# Side-chain variation at a nanobody interface with the Orchidvirus HicA-like toxin

Target, the HicA-like toxin from Orchidvirus (possibly a single domain of it): MANEPELVILTSSWEHRLKWEKIRSIAFAIGSDKDSGHSIYVTSHDGSDLTINVLTDLELVEKTIKYVHERRIPYQVRFKQ

Starting binder, a 121-residue nanobody (VHH): EVQLVESGGGLVQPGGSLTLSCAASGSNFRIEIMAWYRQAPGKKRELVAGIFSIDVPFYMDSVKGRFTISRDNAKNSVYLQMNSLRAEDTAVYYCTAVVSSRVTGSSERYWGQGTLVTVSS

Here is the predicted structure of the unmutated complex.
């Protein structure tokens, strides 16, 4: 869950904690068929990139984009393929 | 199966406004994302705007500030308010939805038939 200092993304395999002030932008790639998973791409102000594979968990994508939107972090959404 | 029906297209002068609507119907599904694509003659189909079930919108850069997307979850409908229309907005606009089955949990994407928007002086 996102809290005041950090965005928290908990997948089935990993916990990702990202300080809000370090996040430059986020891209959400949405799988559009039953075999496609979703991905979250985080770009940090230092230029580093993090890819988070969330499998078919669209609810996790929705929770994440809600917090990102509320914090006014720039984001983009695209559909895979 | 899910059906998407668009409406609201038409002819409008540059600087004018139109509202597009798309209603989804069917059974045993949950609509996760509704979005609009457009395709101008001779060009590839491109994403215009979309919105998640939690009312978080997203837009292509060229329409930000001019177009507003909204949804009414009770009616399974999405609306695209298009203001300050320009000639380059002329296209067939397609409604699309990412839908999850309440039975299998898998996701599928559905398309409407399209509605023509012509911006012409």
């Amino acid at each position: 869950m996102a809290n005041e200092p950090e965005l928290v993304i908990l997948t089935s395999s990993w916990e990702h904690r990202l300080k809000w002030e370090k996040i430059r932008s986020i891209a959400f790639a949405i799988g559009s068929d039953k075999d496609s998973g979703h991905s979250i791409y985080v770009t940090s102000h230092d230029g580093s990139d993090l890819t988070i594979n969330v499998l078919t968990d669209l609810e996790l994508v929705e929770k994440t984009i809600k917090y990102v939107h509320e914090r006014r972090i720039p984001y983009q959404v695209r559909f895979k393929q | 199966e899910v059906q998407l029906v668009e409406s609201g297209g038409g002819l409008v002068q540059p600087g004018g406004s139109l509202t597009l609507s798309c209603a989804a119907s069917g059974s045993n599904f949950r609509i996760e994302i509704m979005a609009w694509y457009r395709q101008a003659p001779g060009k590839k189909r491109e994403l215009v705007a979309g919105i998640f079930s939690i009312d978080v919108p997203f837009y292509m850069d060229s329409v930000k500030g001019r177009f507003t997307i909204s949804r009414d979850n009770a009616k399974n409908s999405v609306y695209l308010q298009m203001n300050s229309l320009r000639a380059e907005d002329t296209a067939v606009y397609y409604c699309t939805a990412v839908v999850s089955s309440r039975v299998t949990g898998s996701s599928e994407r559905y398309w409407g038939q399209g509605t023509l928007v012509t911006v012409s002086s």

All structures and binding changes were computed rather than measured, and reflect how a predictive model rated each variant's interface. Numbering is sequential along each chain, without an antibody scheme, and residues are the binder's unless assigned to the target.

## The binding site

The starting design covered a target helix bearing Leu58, Val61, Glu62, Ile65, Lys66 and His69, together with the target strand residues Ile30, Tyr75, Val77 and Phe79. Of the binder's three complementarity-determining regions (CDRs), CDR2 lay against both helix and strand, while CDR3 reached target Lys34 in a loop. Target Phe79 was surrounded by side chains from all three CDRs and the framework. Each mutant was made from, and compared with, the best design so far, termed the reference.

## CDR1 and CDR2 on the nonpolar surface

With p.Ile33Tyr, predicted binding weakened. Ile33 in CDR1 had rested against target Ile30, Leu58 and Phe79, and the mutant could not be placed confidently. A larger ring with a polar hydroxyl probably fitted this nonpolar patch poorly.

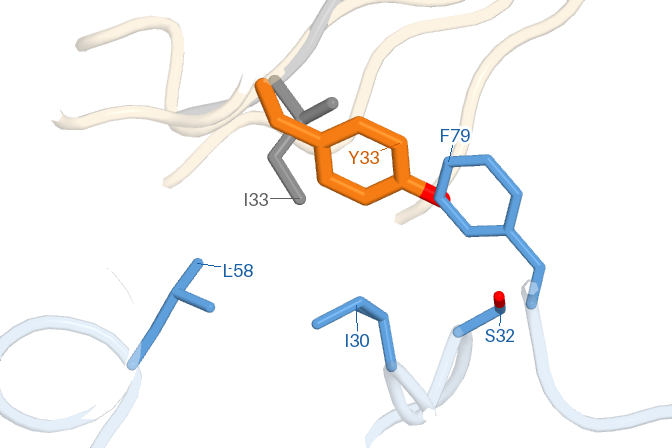
The p.Ile33Tyr mutant is overlaid on the reference pose, with the old side chain gray, the new one orange, and target Ile30, Ser32, Leu58 and Phe79 blue. Throughout, dashed lines are the polar contacts of just the one model drawn; the description keeps to bonds found in a majority of the models.

In this binder, p.Phe52Gly reduced predicted binding. The CDR2 phenyl ring had spanned target Val61, Glu62 and Ile65 on the helix and Val77 on a strand. No reliable complex emerged with glycine, which presumably left that space empty and loosened the loop.

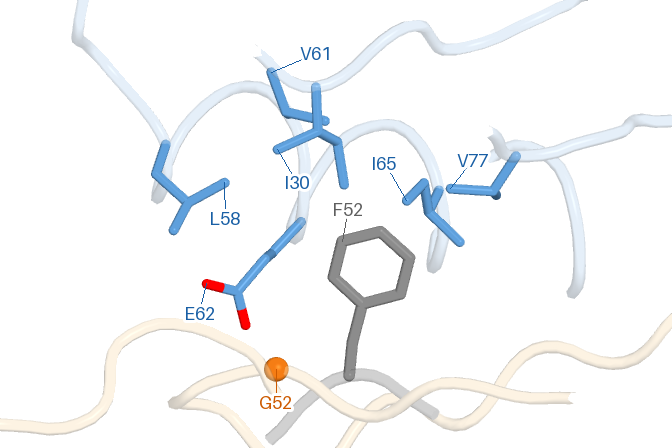
The p.Phe52Gly site is shown with target Val61, Glu62, Ile65 and Val77.

## The CDR3 serines

For p.Ser107Thr, the computed consequence for complex formation was a loss. Ser107 had formed a backbone-to-backbone hydrogen bond with target Lys34, whereas threonine held no stable contact. Val56 also lost target Ile65, and Pro57 its hydrogen bond to target Tyr75, suggesting that the branched side chain altered how the binder sat.

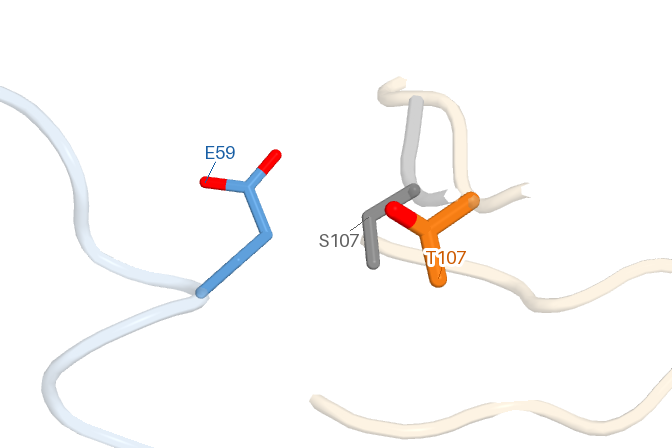
The p.Ser107Thr site is shown with target Glu59, the earlier binder overlaid on the mutant pose.

In the predictions, p.Ser100Thr appeared to boost binding, and this mutant became the reference. Neither residue touched the target consistently, so direct contacts did not explain the gain.

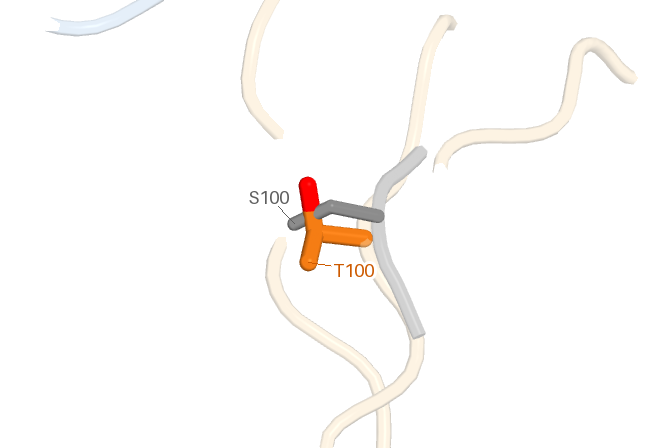
The p.Ser100Thr site is shown, with no target residue near enough to draw.

## CDR2 and neighbouring loops along the helix and strands

With p.Phe58Glu/p.Ser107Lys/p.Arg109Val, predicted binding weakened sharply, and no dependable pose was found. Phe58 had covered target Val77 and Phe79, Ser107 had bonded to target Lys34, and Arg109 had touched target Phe79 and hydrogen-bonded to target Ser32. A carboxylate on the nonpolar strand was a plausible cost, but the three effects could not be separated.

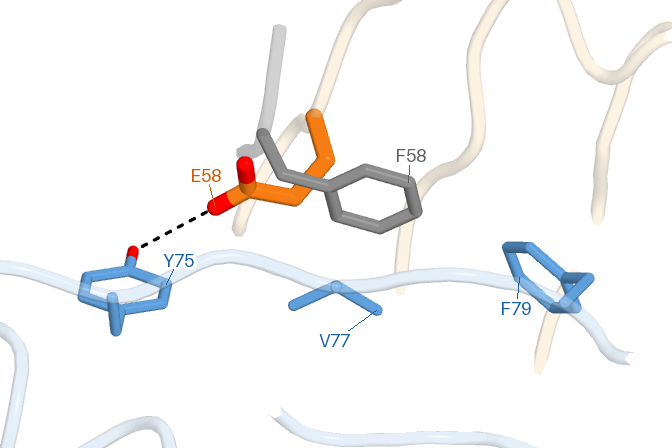
The p.Phe58Glu mutation is shown with target Tyr75, Val77 and Phe79.

In this binder, p.Val56Glu greatly reduced modelled binding. Valine had nestled among target Ile65, His69 and Tyr75, whereas the mutant's placement was uncertain. Glutamate there would probably have had to shed water without adequate compensation.

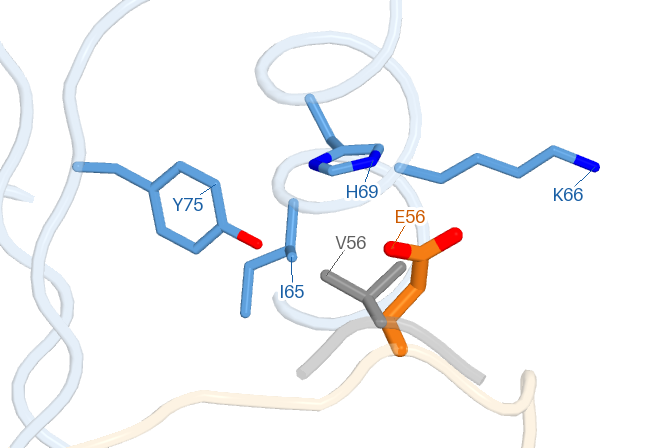
The p.Val56Glu site is shown with target Ile65, Lys66, His69 and Tyr75.

The expected effect of p.Phe58Val on complex formation was a large loss, with no well-defined pose. Although nonpolar, valine was probably too short to replace the ring lying across target Val77 and Phe79.

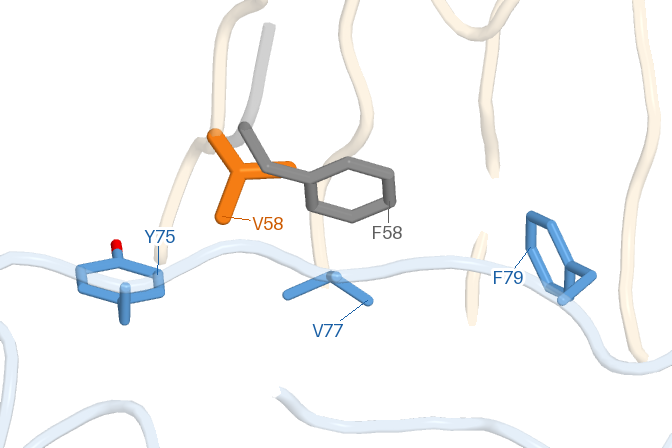
The p.Phe58Val site is shown with target Tyr75, Val77 and Phe79.

As modelled, p.Glu32His/p.Val56Trp/p.Ser107Arg appeared to compromise binding severely. Glu32 had touched target Leu58 while lying near the like charge of target Glu62. Histidine removed that negative charge, but bulky residues also replaced Val56 beside the target helix and Ser107 beside the target loop. No trustworthy complex emerged, and no single mutation could be blamed.

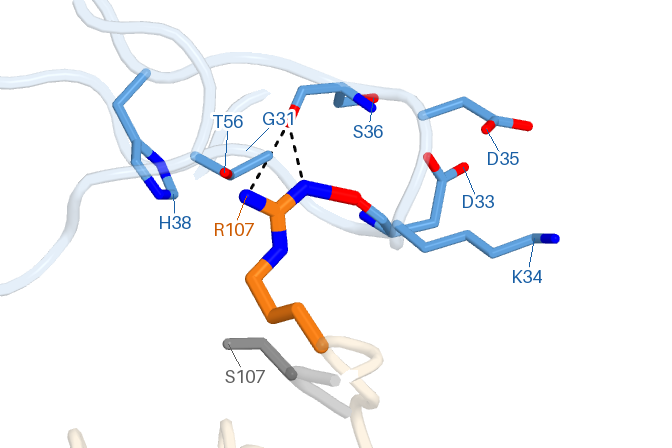
The p.Ser107Arg mutation is shown with nearby target residues, including Asp33, Lys34 and Asp35.

With p.Ile54Arg, predicted binding fell steeply. Isoleucine had lain against target Glu62 and Lys66. Arginine gave up the lysine contact, but formed a salt bridge with target Glu59 and a backbone hydrogen bond to target Glu62. Elsewhere, Phe52 exchanged target Val77 for Leu58, Val56 lost target His69, and Val98 gained target Ser32. The new polar bonds apparently did not repay the disturbed CDR2 packing.

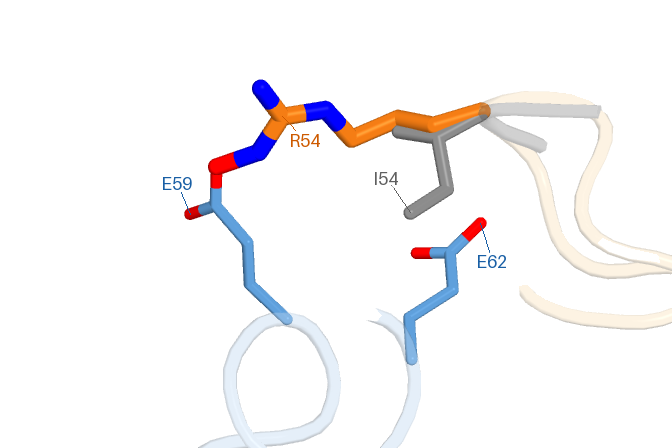
The p.Ile54Arg site is shown with target Glu59 and Glu62, the earlier binder overlaid on the mutant pose.

## The surface around target Ile30

In this binder, p.Glu32Arg/p.Ile33Phe/p.Ser107Asn strongly reduced computed binding and left the pose unresolved. Arginine could in principle have complemented target Glu62. However, phenylalanine may have crowded target Ile30, Leu58 and Phe79, and asparagine may have disturbed the backbone bond to target Lys34. None of these mutations was tested alone.

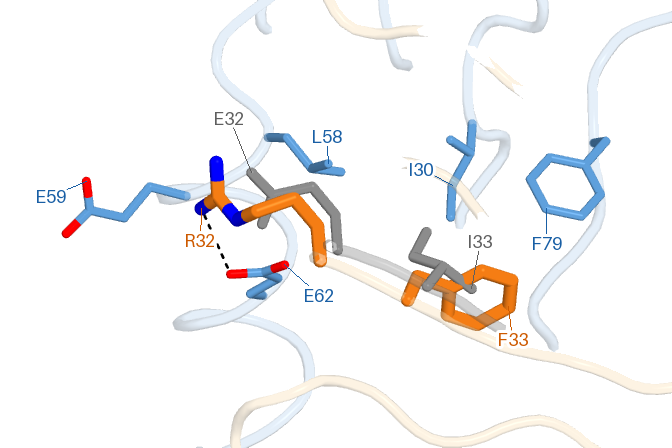
The p.Glu32Arg/p.Ile33Phe mutations are shown with target Ile30, Leu58, Glu59, Glu62 and Phe79.

For p.Phe52Tyr, the predicted result was a large loss in complex formation, without a credible pose. Only a hydroxyl had been added to the ring that met target Val61, Glu62, Ile65 and Val77. Together with the glycine mutant, this suggested a snug site that needed filling but could not accommodate a polar tip.

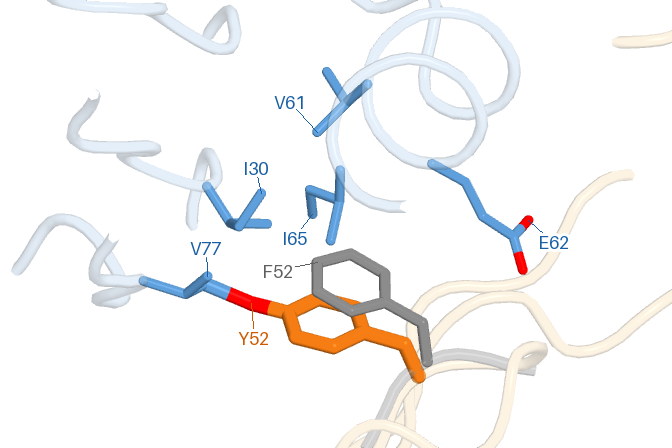
The p.Phe52Tyr site is shown with target Ile30, Val61, Glu62, Ile65 and Val77.

In the calculations, p.Ile33Val appeared to impair binding greatly, and the binder could not be positioned reliably. Valine offered one carbon fewer to target Ile30, Leu58 and Phe79. Since the larger tyrosine had also fared worse, the site seemed to select closely for isoleucine's size and shape.

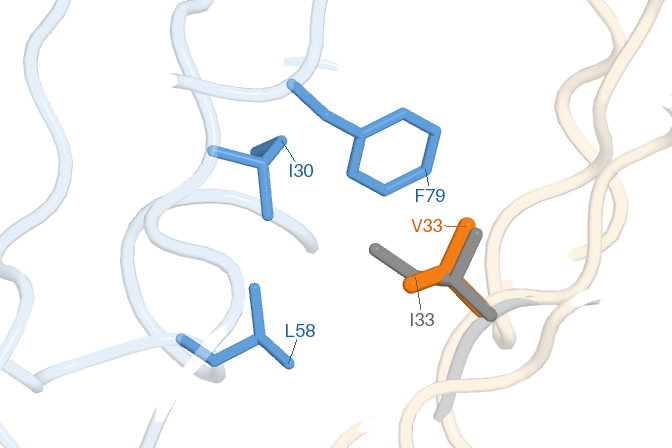
The p.Ile33Val mutant is overlaid on the reference pose beside target Ile30, Leu58 and Phe79.

## The CDR2 loop

With p.Pro57Ile, modelled binding weakened markedly, and the pose became uncertain. The proline backbone had hydrogen-bonded to target Tyr75. Because its ring restricts backbone rotation, proline may have aligned both that bond and the flanking Val56 and Phe58.

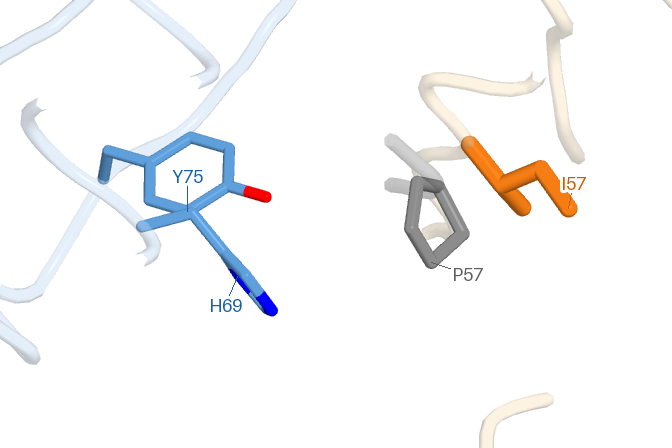
The p.Pro57Ile site is shown with target His69 and Tyr75.

In this binder, p.Ile54Val boosted predicted binding and joined p.Ser100Thr in the reference. Valine met the same target residues as isoleucine, Glu62 and Lys66, so the contacts offered no clear explanation. A compact side chain may have fitted their aliphatic stems more easily, consistent with the poor result for the long arginine.

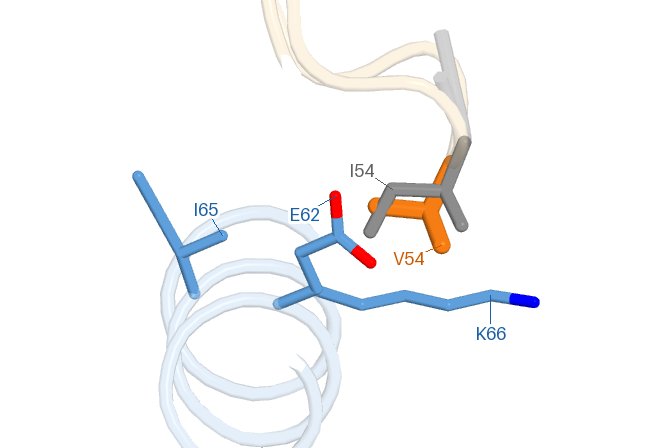
The p.Ile54Val site is shown with target Glu62, Ile65 and Lys66.

## Around target Phe79 and the adjacent loop

The computed consequence of p.Ala35Leu/p.Phe52Asn/p.Ser107Gly for complex formation was a large loss, with no convincing pose. Ala35 had abutted target Phe79, and Phe52 in this reference had reached target Ile30 as well as its earlier partners. Ser107 had only grazed target Asp33 and Lys34. Crowding by leucine, loss of the ring and added loop flexibility could each have contributed.

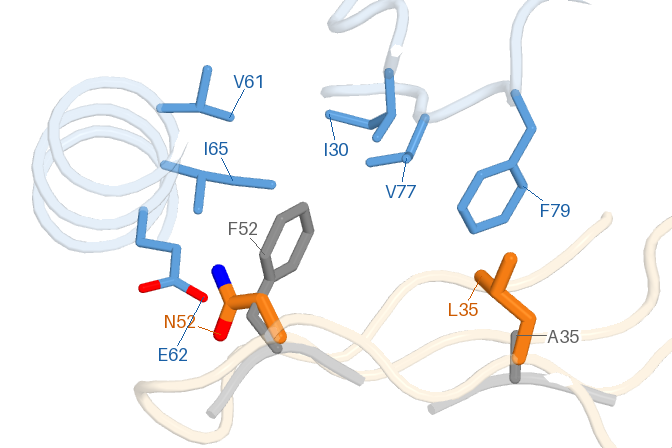
The p.Ala35Leu/p.Phe52Asn mutations are overlaid on the reference pose with target Ile30, Val61, Glu62, Ile65, Val77 and Phe79.

As modelled, p.Phe29Tyr/p.Val99Ala/p.Arg109Met appeared to strengthen binding, and all three mutations entered the reference. Positions 29 in CDR1 and 99 in CDR3 made no persistent target contact before or after. Met109 kept arginine's packing against target Ser32 and Phe79 and added a backbone-to-backbone hydrogen bond with that serine, while Phe52 lost target Ile30. An uncharged, flexible side chain may have suited the target's phenyl ring, although its contribution was not isolated.

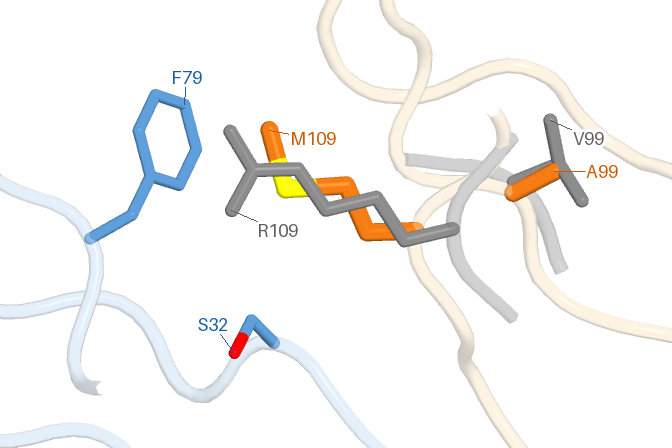
The p.Val99Ala/p.Arg109Met mutations are shown with target Ser32 and Phe79.

With p.Phe58Leu, predicted binding dropped sharply. Leucine retained target Val77 but no longer reached target Phe79, which also lost contact with the binder's Ala35 and Tyr37. Phe52 lost target Val61, although Ile33 gained target Leu58. As with valine at this position, an aliphatic side chain seemed unable to substitute for the broad, flat ring.

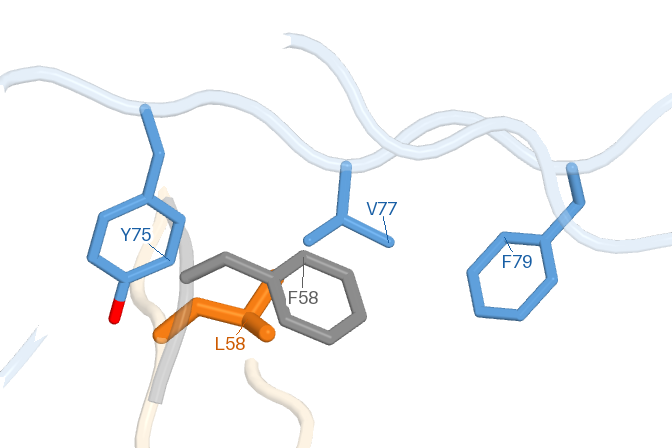
The p.Phe58Leu site is shown with target Tyr75, Val77 and Phe79.

## The interface as a whole

The best design carried p.Phe29Tyr/p.Ile54Val/p.Val99Ala/p.Ser100Thr/p.Arg109Met. Its predicted binding was far better than that of the starting design, and its interface was modelled with confidence.

Its sequence was: EVQLVESGGGLVQPGGSLTLSCAASGSNYRIEIMAWYRQAPGKKRELVAGIFSVDVPFYMDSVKGRFTISRDNAKNSVYLQMNSLRAEDTAVYYCTAVATSRVTGSSEMYWGQGTLVTVSS

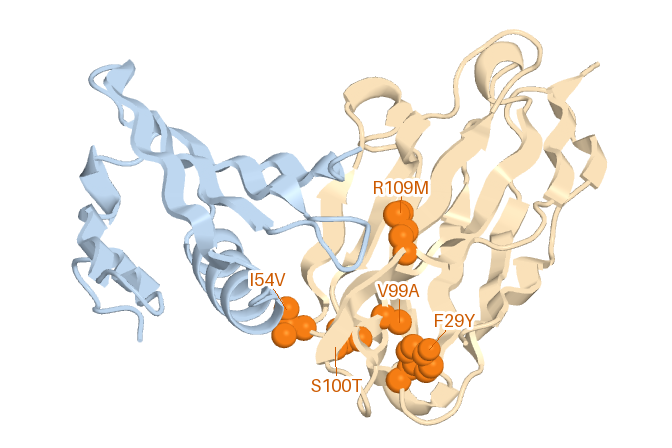
The final complex is shown with the target pale blue, the binder pale orange, and side chains that differ from the start as orange spheres.

The predictions favored closely fitted nonpolar side chains: Ile33 against target Ile30 and Phe79, Phe52 between the target helix and Val77, and Phe58 across target Val77 and Phe79. The binder's Ala35, Tyr37, Leu47, Val98 and Met109 completed the enclosure of target Phe79. Along the helix, compact valines were preferred at binder positions 54 and 56. Hydrogen bonds from Ser53 to target Glu62 and from Pro57 to target Tyr75 accompanied this packing, as did backbone pairing of Ser107 and Met109 with target Lys34 and Ser32, respectively.

The predictions disfavored shrinking or enlarging Ile33 or Phe52, removing the ring of Phe58 or Pro57, placing threonine at 107, and introducing arginine at 54 or glutamate at 56. Preserving the nonpolar fit appeared to matter more than adding a salt bridge.